Substitutions in a minibinder against a Gossypium pectinesterase inhibitor domain-containing protein

The target is a pectinesterase inhibitor domain-containing protein from Gossypium.

Target sequence: MDTTQLGTLFMKLGAANAKVTLNVYNEIIKKPGSPQALNVLNCCVEAYKFAILSFEMVSSELVEDPQTANYDVAVIGPEIGNCENELINAKVQAPQLLAGNQFMKYYVSMGYEIR

Starting binder sequence: MEEYRREYERILEMLENVENEDDLLDAIQEVIDFVEDVLEERENPRIKAMARRYLQPFEDQKEIAKKHPKRAKDYAELVIAQLDLFFARLLHRN

Computed backbone of the complex, before any changes:
């Protein structure tokens, strides 16, 4: 398996992992919570929808235009970081969400390594 | 805020109806103009900083879209997701 094939696989895995975490966010939103917590969780849901689309674009872009693929991977990290910071500031204590955010950081860093 | 929601919905409809490169570039420019309006009209420094953070990514997406005219509908979906994220954060800070 060459570097491009490996990168495509990792980006597909990143998208699949992001979908699992998105489902966790959607379940947690159904629980009672403050309006502030609900707002942060909704922003994180949107961040994960963006991340899923970006990973999917990267998996096809790696063949056509590796420079554009690198850019699309790079924009995922800051949005996940913003989501994590907002959760901390709103004191949303959900370890499974933080674990999901950590997995996203891992997949983004793998995208950098394989470009 | 109701004005920003109407503008967001108008631009979202443009993006959903993208059929070609020219449609996409026009819609991305409307997104950029919307973000610039927020940056100019809001006094809250957190909102201004947030809006400022989104300008370069949308400008970059416009340039990327020019390189790949056959992917206009795919990029429209990505821009929609990014616009949804911007608008969600705008609502959160209001």
């Amino acid at each position: 398996m060459d570097t491009t094939q490996l990168g495509t696989l990792f980006m597909k895995l990143g998208a699949a992992n992001a979908k699992v975490t998105l489902n966790v966010y959607n379940e947690i939103i159904k629980k009672p919570g403050s309006p502030q917590a609900l707002n942060v969780l909704n922003c994180c849901v949107e961040a994960y929808k963006f991340a899923i689309l970006s990973f999917e674009m990267v998996s096809s872009e790696l063949v056509e235009d590796p420079q554009t693929a690198n850019y699309d991977v790079a924009v995922i990290g800051p949005e996940i970081g913003n989501c994590e910071n907002e959760l901390i500031n709103a004191k949303v204590q959900a370890p499974q969400l933080l674990a999901g955010n950590q997995f996203m950081k891992y997949y983004v860093s793998m995208g950098y390594e394989i470009r | 805020m109701e004005e920003y929601r109407r503008e967001y919905e108008r631009i979202l409809e443009m993006l959903e109806n993208v059929e070609n490169e020219d449609d996409l570039l026009d819609a991305i420019q409307e997104v950029i103009d919307f973000v610039e309006d927020v940056l100019e009209e809001r006094e809250n420094p957190r909102i201004k900083a947030m809006a400022r953070r989104y300008l370069q990514p949308f400008e970059d997406q416009k340039e990327i879209a020019k390189k790949h005219p056959k992917r206009a509908k795919d990029y429209a979906e990505l821009v929609i997701a990014q616009l949804d994220l911007f608008f969600a954060r705008l609502l959160h800070r209001n």

Every structure and every effect on binding described here is predicted by computation rather than measured.

What effect does L85→Y have on binding, with the starting design as the reference?

Result: Unfavourable; predicted binding suffers. L85, on the binder's fourth helix, rests against target E46, A47 and E79. The tyrosine variant cannot be placed reliably on the target, perhaps because its ring is too bulky for that space.

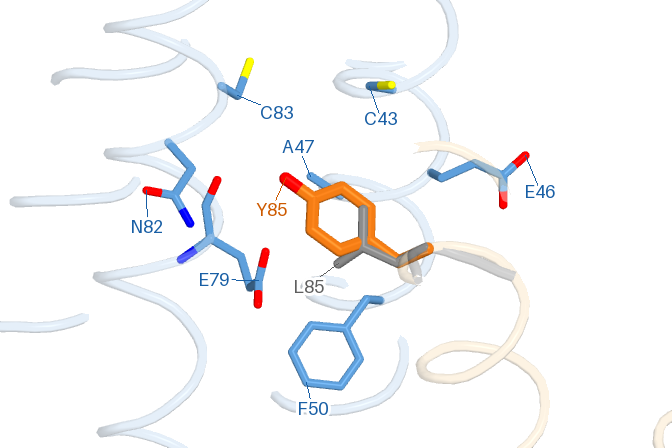
L85→Y overlaid on the reference pose, with the old side chain gray, the new one orange and target residues, including E46, A47 and E79, blue. Throughout, dashed lines are the polar contacts of just the one model drawn; some don't hold up in repeat predictions, and the text doesn't count them.

Is the D60→L variant an improvement over the reference?

Result: No, it is a predicted step backward. D60, on the binder's third helix, lies against target Y71 and hydrogen bonds to it. Leucine is similar in size but cannot form that bond, which may be why its binding mode is uncertain.

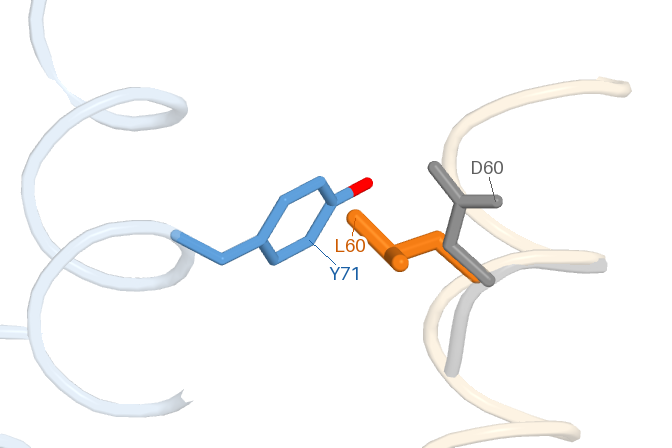
D60→L overlaid on the reference pose, beside target Y71.

Does Q82→S leave the binder's affinity intact?

Result: No, predicted affinity drops. Q82, on the binder's fourth helix, leans on the ring of target F50. Serine is probably too short to cover the same surface, and the variant yields no dependable model of the complex.

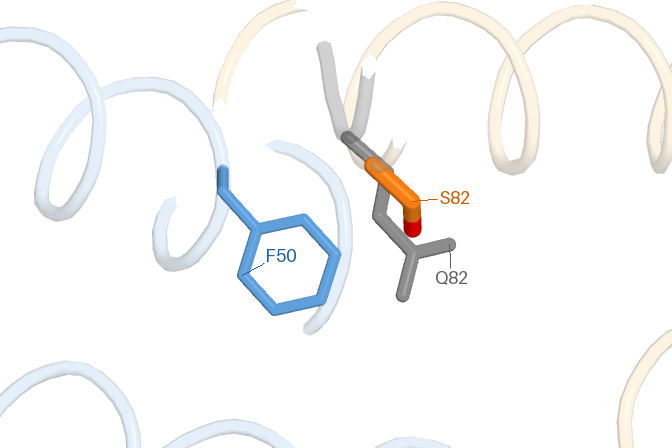
Q82→S beside target F50.

Does Q82→V enhance binding to the target?

Result: No, it reduces modelled binding. Valine is hydrophobic, like target F50, yet this variant also lacks a clear placement. Serine and valine are both shorter than glutamine, which suggests that reach matters at this position.

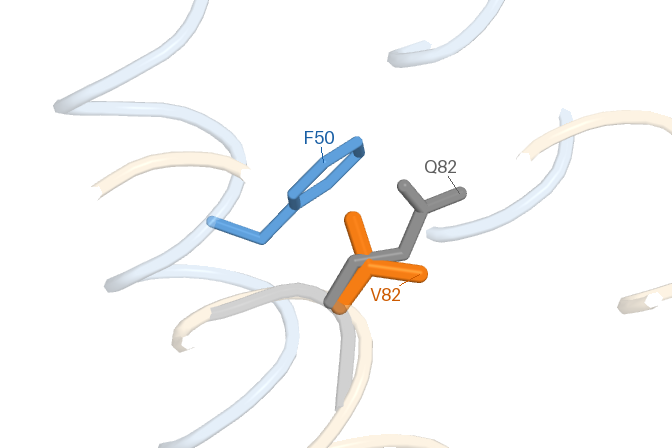
Q82→V overlaid on the reference pose, near target F50.

What would you expect if D60→I were applied to the binder?

Result: Expect weaker binding. Isoleucine, like leucine, has no side-chain oxygen to accept a hydrogen bond from target Y71, and the complex is again uncertain. Hydrophobic packing seems a poor substitute for the polar contact of aspartate.

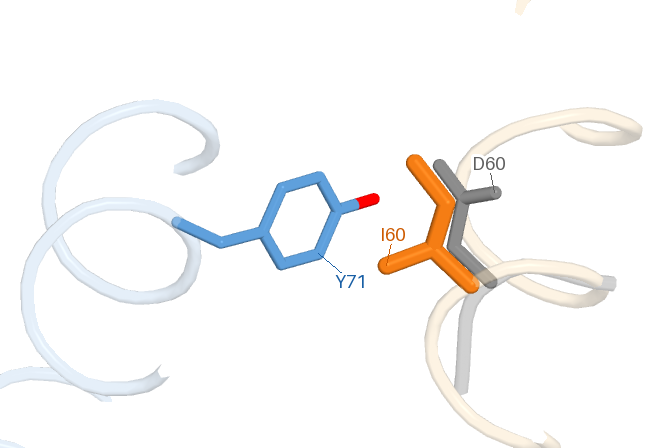
D60→I beside target Y71.

Is A81→V an improvement or a regression?

Result: A regression in predicted binding. A81, on the binder's fourth helix, sits against target F50 with only a methyl group. The valine variant has no well-defined fit, possibly because its branched side chain holds the helix away from the target.

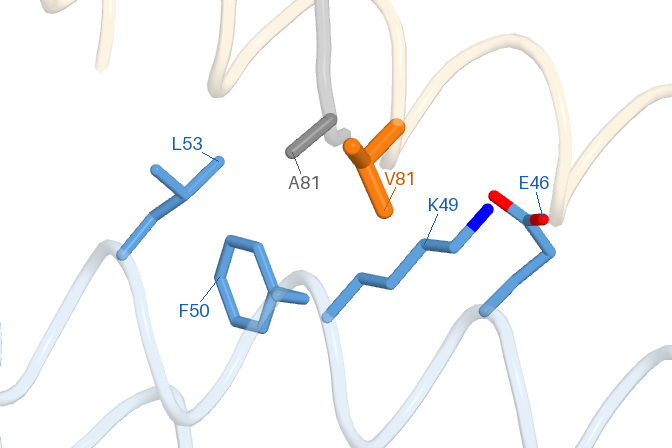
A81→V among target E46, K49, F50 and L53.

How would you characterise the effect of Q61→S?

Result: Unfavourable; computed binding weakens. Q61, on the binder's third helix, only grazes target D72, yet with serine the binder's placement becomes unreliable. So faint a contact does not explain the loss.

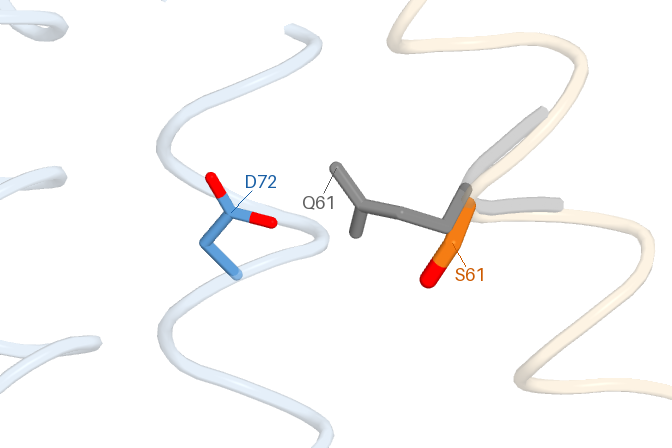
Q61→S near target D72.

Does the D60→W variant improve on the reference?

Result: No, the prediction is a step backward. Tryptophan could in principle stack on target Y71, but no convincing arrangement emerges. Losing aspartate's hydrogen bond is a plausible cause, shared with the leucine and isoleucine variants.

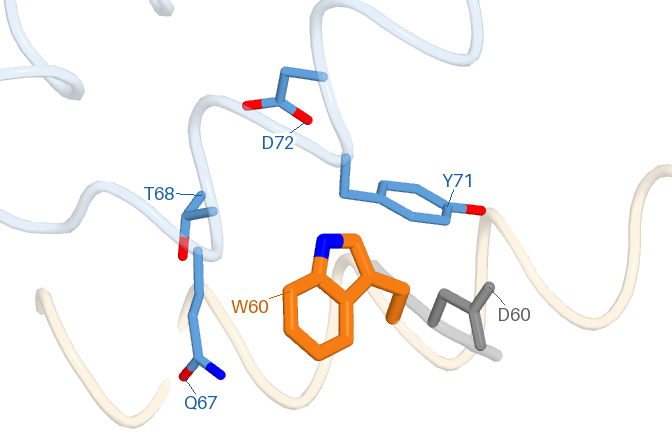
D60→W with target Q67, T68, Y71 and D72.

Is affinity preserved after L78→I?

Result: No, modelled affinity falls. L78, on the binder's fourth helix, nestles against target F50 and L53. Isoleucine is comparably hydrophobic but branches closer to the backbone, and it leaves the complex poorly defined. This patch appears sensitive to shape.

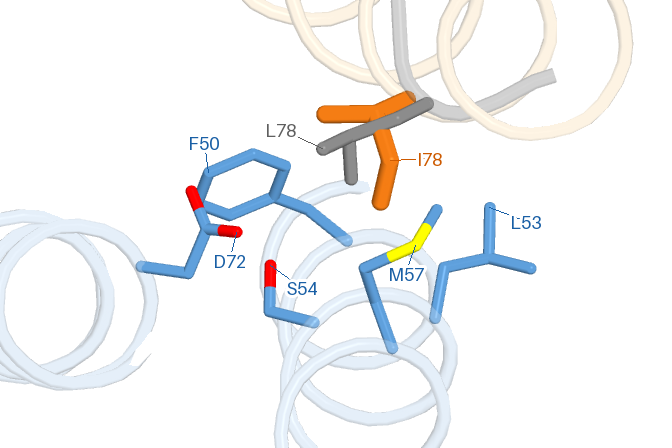
L78→I with target F50, L53, S54, M57 and D72.

Does the L85→V variant enhance binding?

Result: Yes, it greatly enhances predicted binding. Where leucine touches target E46, A47 and E79, valine meets only E46. Binder Q82 gains a hydrogen bond to target E79, while binder R89 loses its salt bridge to that residue. The smaller side chain may let the helix seat more comfortably, consistent with the setback from tyrosine. This variant becomes the reference.

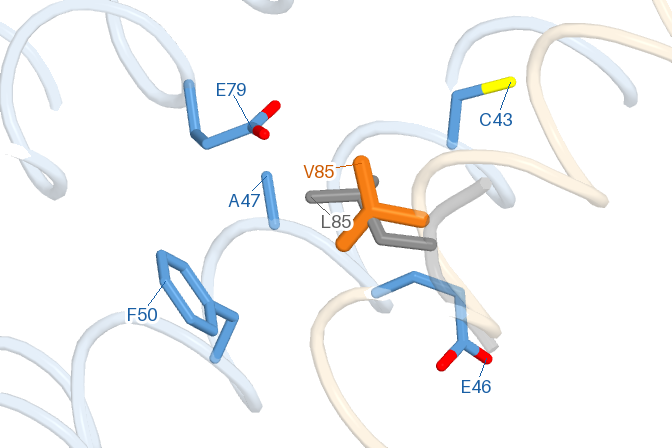
L85→V with target C43, E46, A47, F50 and E79.

What would you expect from adding I64→H?

Result: Expect stronger binding. On the binder's third helix, histidine lies against target T68 and Y71, as isoleucine does. Binder R71 gains a hydrogen bond to the backbone of target S60, while binder Q82 loses its bond to target E79 and binder R89 its contact with target N82. A polar ring may better suit the hydroxyl-bearing neighbours of position 64, though these mixed changes do not settle the cause. The reference is now L85→V/I64→H.

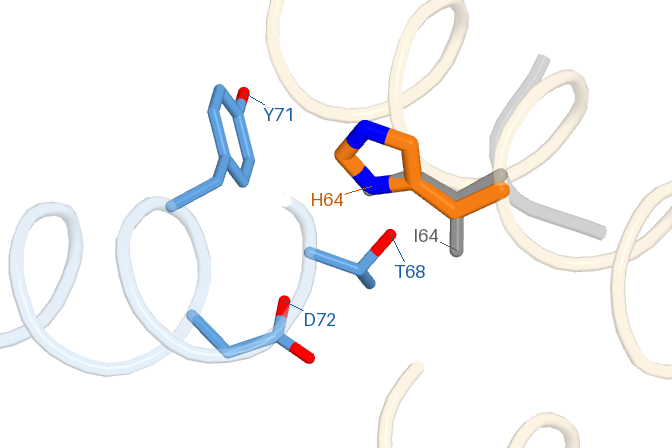
I64→H with target T68, Y71 and D72.

In terms of binding, is E77→D an improvement or a regression?

Result: Neither; it is predicted to perform on par. Either acid at this position on the binder's fourth helix merely brushes target L53, so shortening the side chain while keeping its charge probably changes little. The substitution is not carried forward.

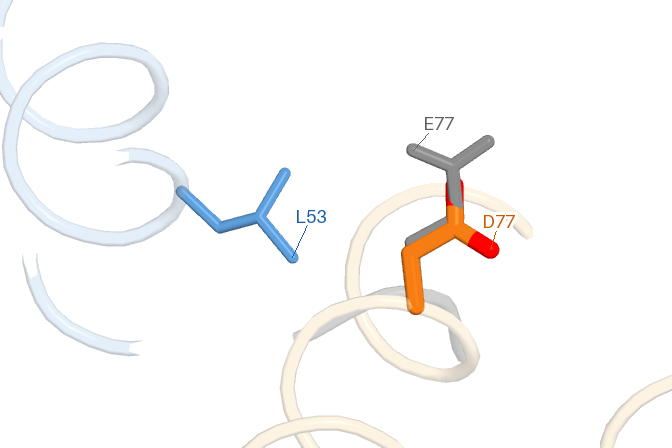
E77→D near target L53.

What is the effect of D60→Y on binding?

Result: Strongly unfavourable; predicted binding suffers badly. Tyrosine still rests against target Y71, but the hydrogen bond is gone. Binder K67 also loses its salt bridge to target D65 and its hydrogen bond to target T68, and binder R71 loses its bond to the target S60 backbone. Binder R89 regains contact with target N82, evidently too little to compensate. Aspartate may help position this whole polar region.

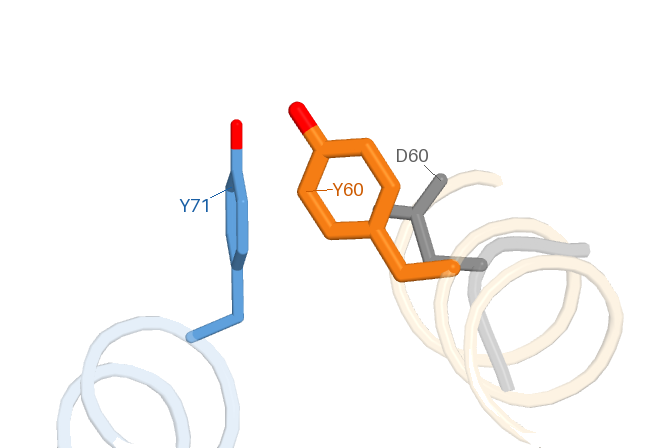
D60→Y beside target Y71.

Is Y75→V an improvement over the reference?

Result: No, it is a large step backward in computed binding. Y75, on the binder's fourth helix, presses against target M57 and hydrogen bonds to target E61. Valine has neither the ring nor the hydroxyl, a likely reason why no trustworthy complex is found.

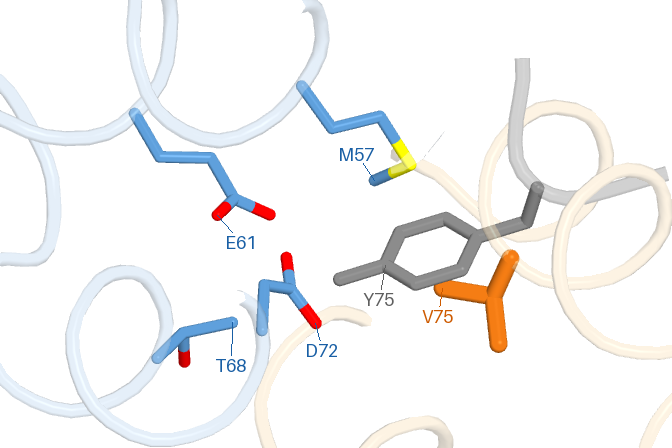
Y75→V with target M57, E61, T68 and D72.

Does L78→E leave affinity intact?

Result: No, predicted affinity drops sharply. In the reference, binder L78 contacts target F50, L53 and S54, whereas the glutamate variant has no settled position. Burying a charge against this largely nonpolar patch is probably costly.

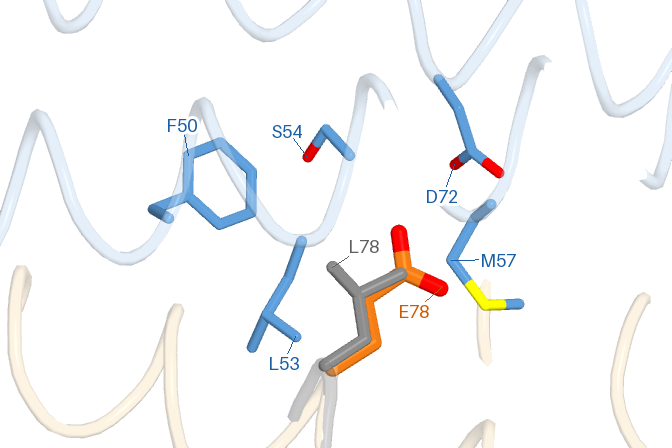
L78→E with target F50, L53, S54, M57 and D72.

Does D84→L enhance binding to the target?

Result: No, it greatly reduces modelled binding. D84, on the binder's fourth helix, sits close to the like charge of target E46. Leucine removes that apparent repulsion but hardly reaches E46, and binder R71 loses its hydrogen bond to the target S60 backbone. These contacts do not account for so large a loss.

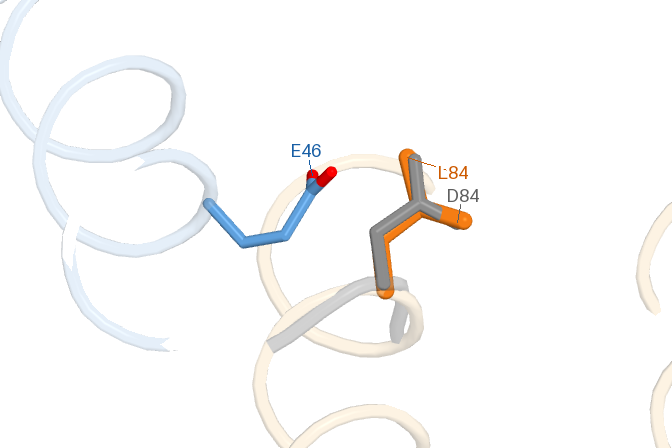
D84→L near target E46.

What would you expect if V85→K were applied to the reference?

Result: Expect much weaker binding. Valine fits against target E46, and lysine might seem a good partner for that acid, but the variant cannot be positioned with confidence. Its length may outweigh any attraction in a site that appears short of room.

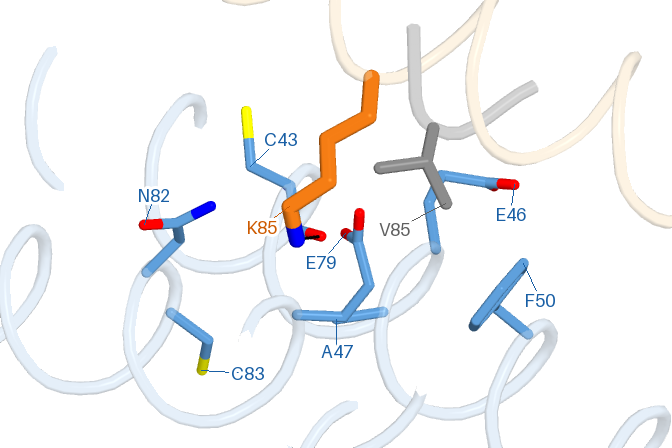
V85→K among target residues including E46, A47 and E79.

Is the Q61→R variant an improvement or a regression?

Result: An improvement in predicted binding. Glutamine scarcely reaches target D72, whereas the longer, positively charged arginine forms a salt bridge with it, the likely source of the gain. New packing also appears between binder R71 and target E61, binder L78 and target M57, and binder R89 and target N82. The substitution joins the reference.

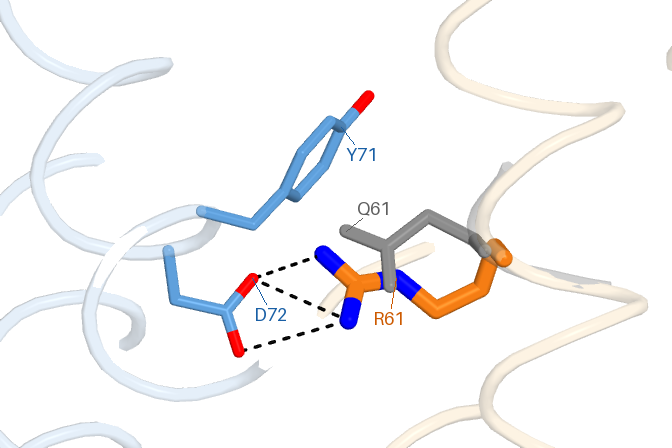
Q61→R with target Y71 and D72.

How would you characterise the effect of V85→N?

Result: Strongly unfavourable; computed binding is far weaker. Asparagine keeps the contact with target E46 and adds hydrogen bonds to target E79 and the A47 backbone, while binder R71 comes to touch target M57. However, binder Y54 loses its packing against target E79, as does binder A88 against target C43. The new bonds may not repay that loss and the cost of removing water from an amide. Valine stays.

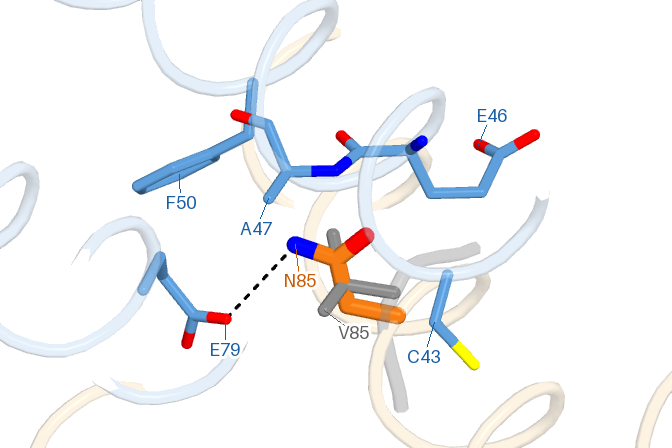
V85→N with target C43, E46, A47, F50 and E79.

The best design overall is Q61→R/I64→H/L85→V. It is predicted to bind far better than the starting design, and its interface is modelled with confidence.

Final sequence: MEEYRREYERILEMLENVENEDDLLDAIQEVIDFVEDVLEERENPRIKAMARRYLQPFEDRKEHAKKHPKRAKDYAELVIAQLDVFFARLLHRN

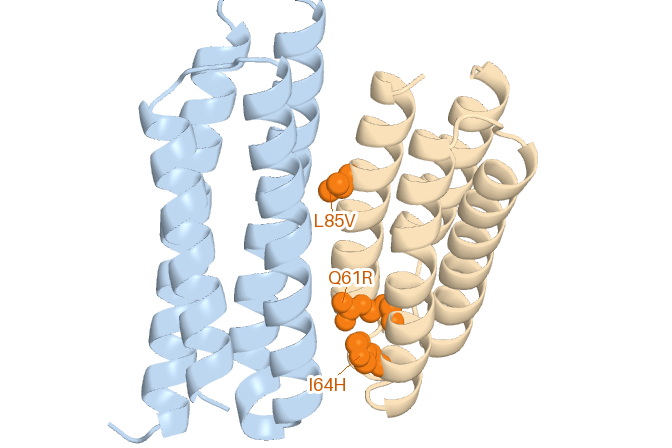
The final complex, with the target pale blue, the binder pale orange and the side chains of Q61→R/I64→H/L85→V as orange spheres.

The predictions favour a binder whose fourth helix fits closely over target F50, L53 and M57. On the binder, that means leucine at 78, a small alanine at 81, the reach of glutamine at 82, and a tyrosine at 75 that both covers target M57 and bonds to target E61. Binder position 85, against target E46, does best with compact, nonpolar valine.

Around this core, the predictions favour polar partners for a largely acidic surface: binder D60 bonding to target Y71, binder H64 against target T68 and Y71, and binder R61 paired with target D72. Binder K67, R71 and R93 form salt bridges with target D65, E64 and E86 respectively, though no variant tests them.

The models disfavour hydrophobic or aromatic replacements for binder D60, shorter side chains at 61, 75 or 82, added bulk at 81, isoleucine or an acid at 78, and larger or polar residues at 85. They also favour keeping binder D84 over leucine despite the nearby like charge, so neither removing an apparent repulsion nor adding hydrogen bonds guarantees better predicted binding.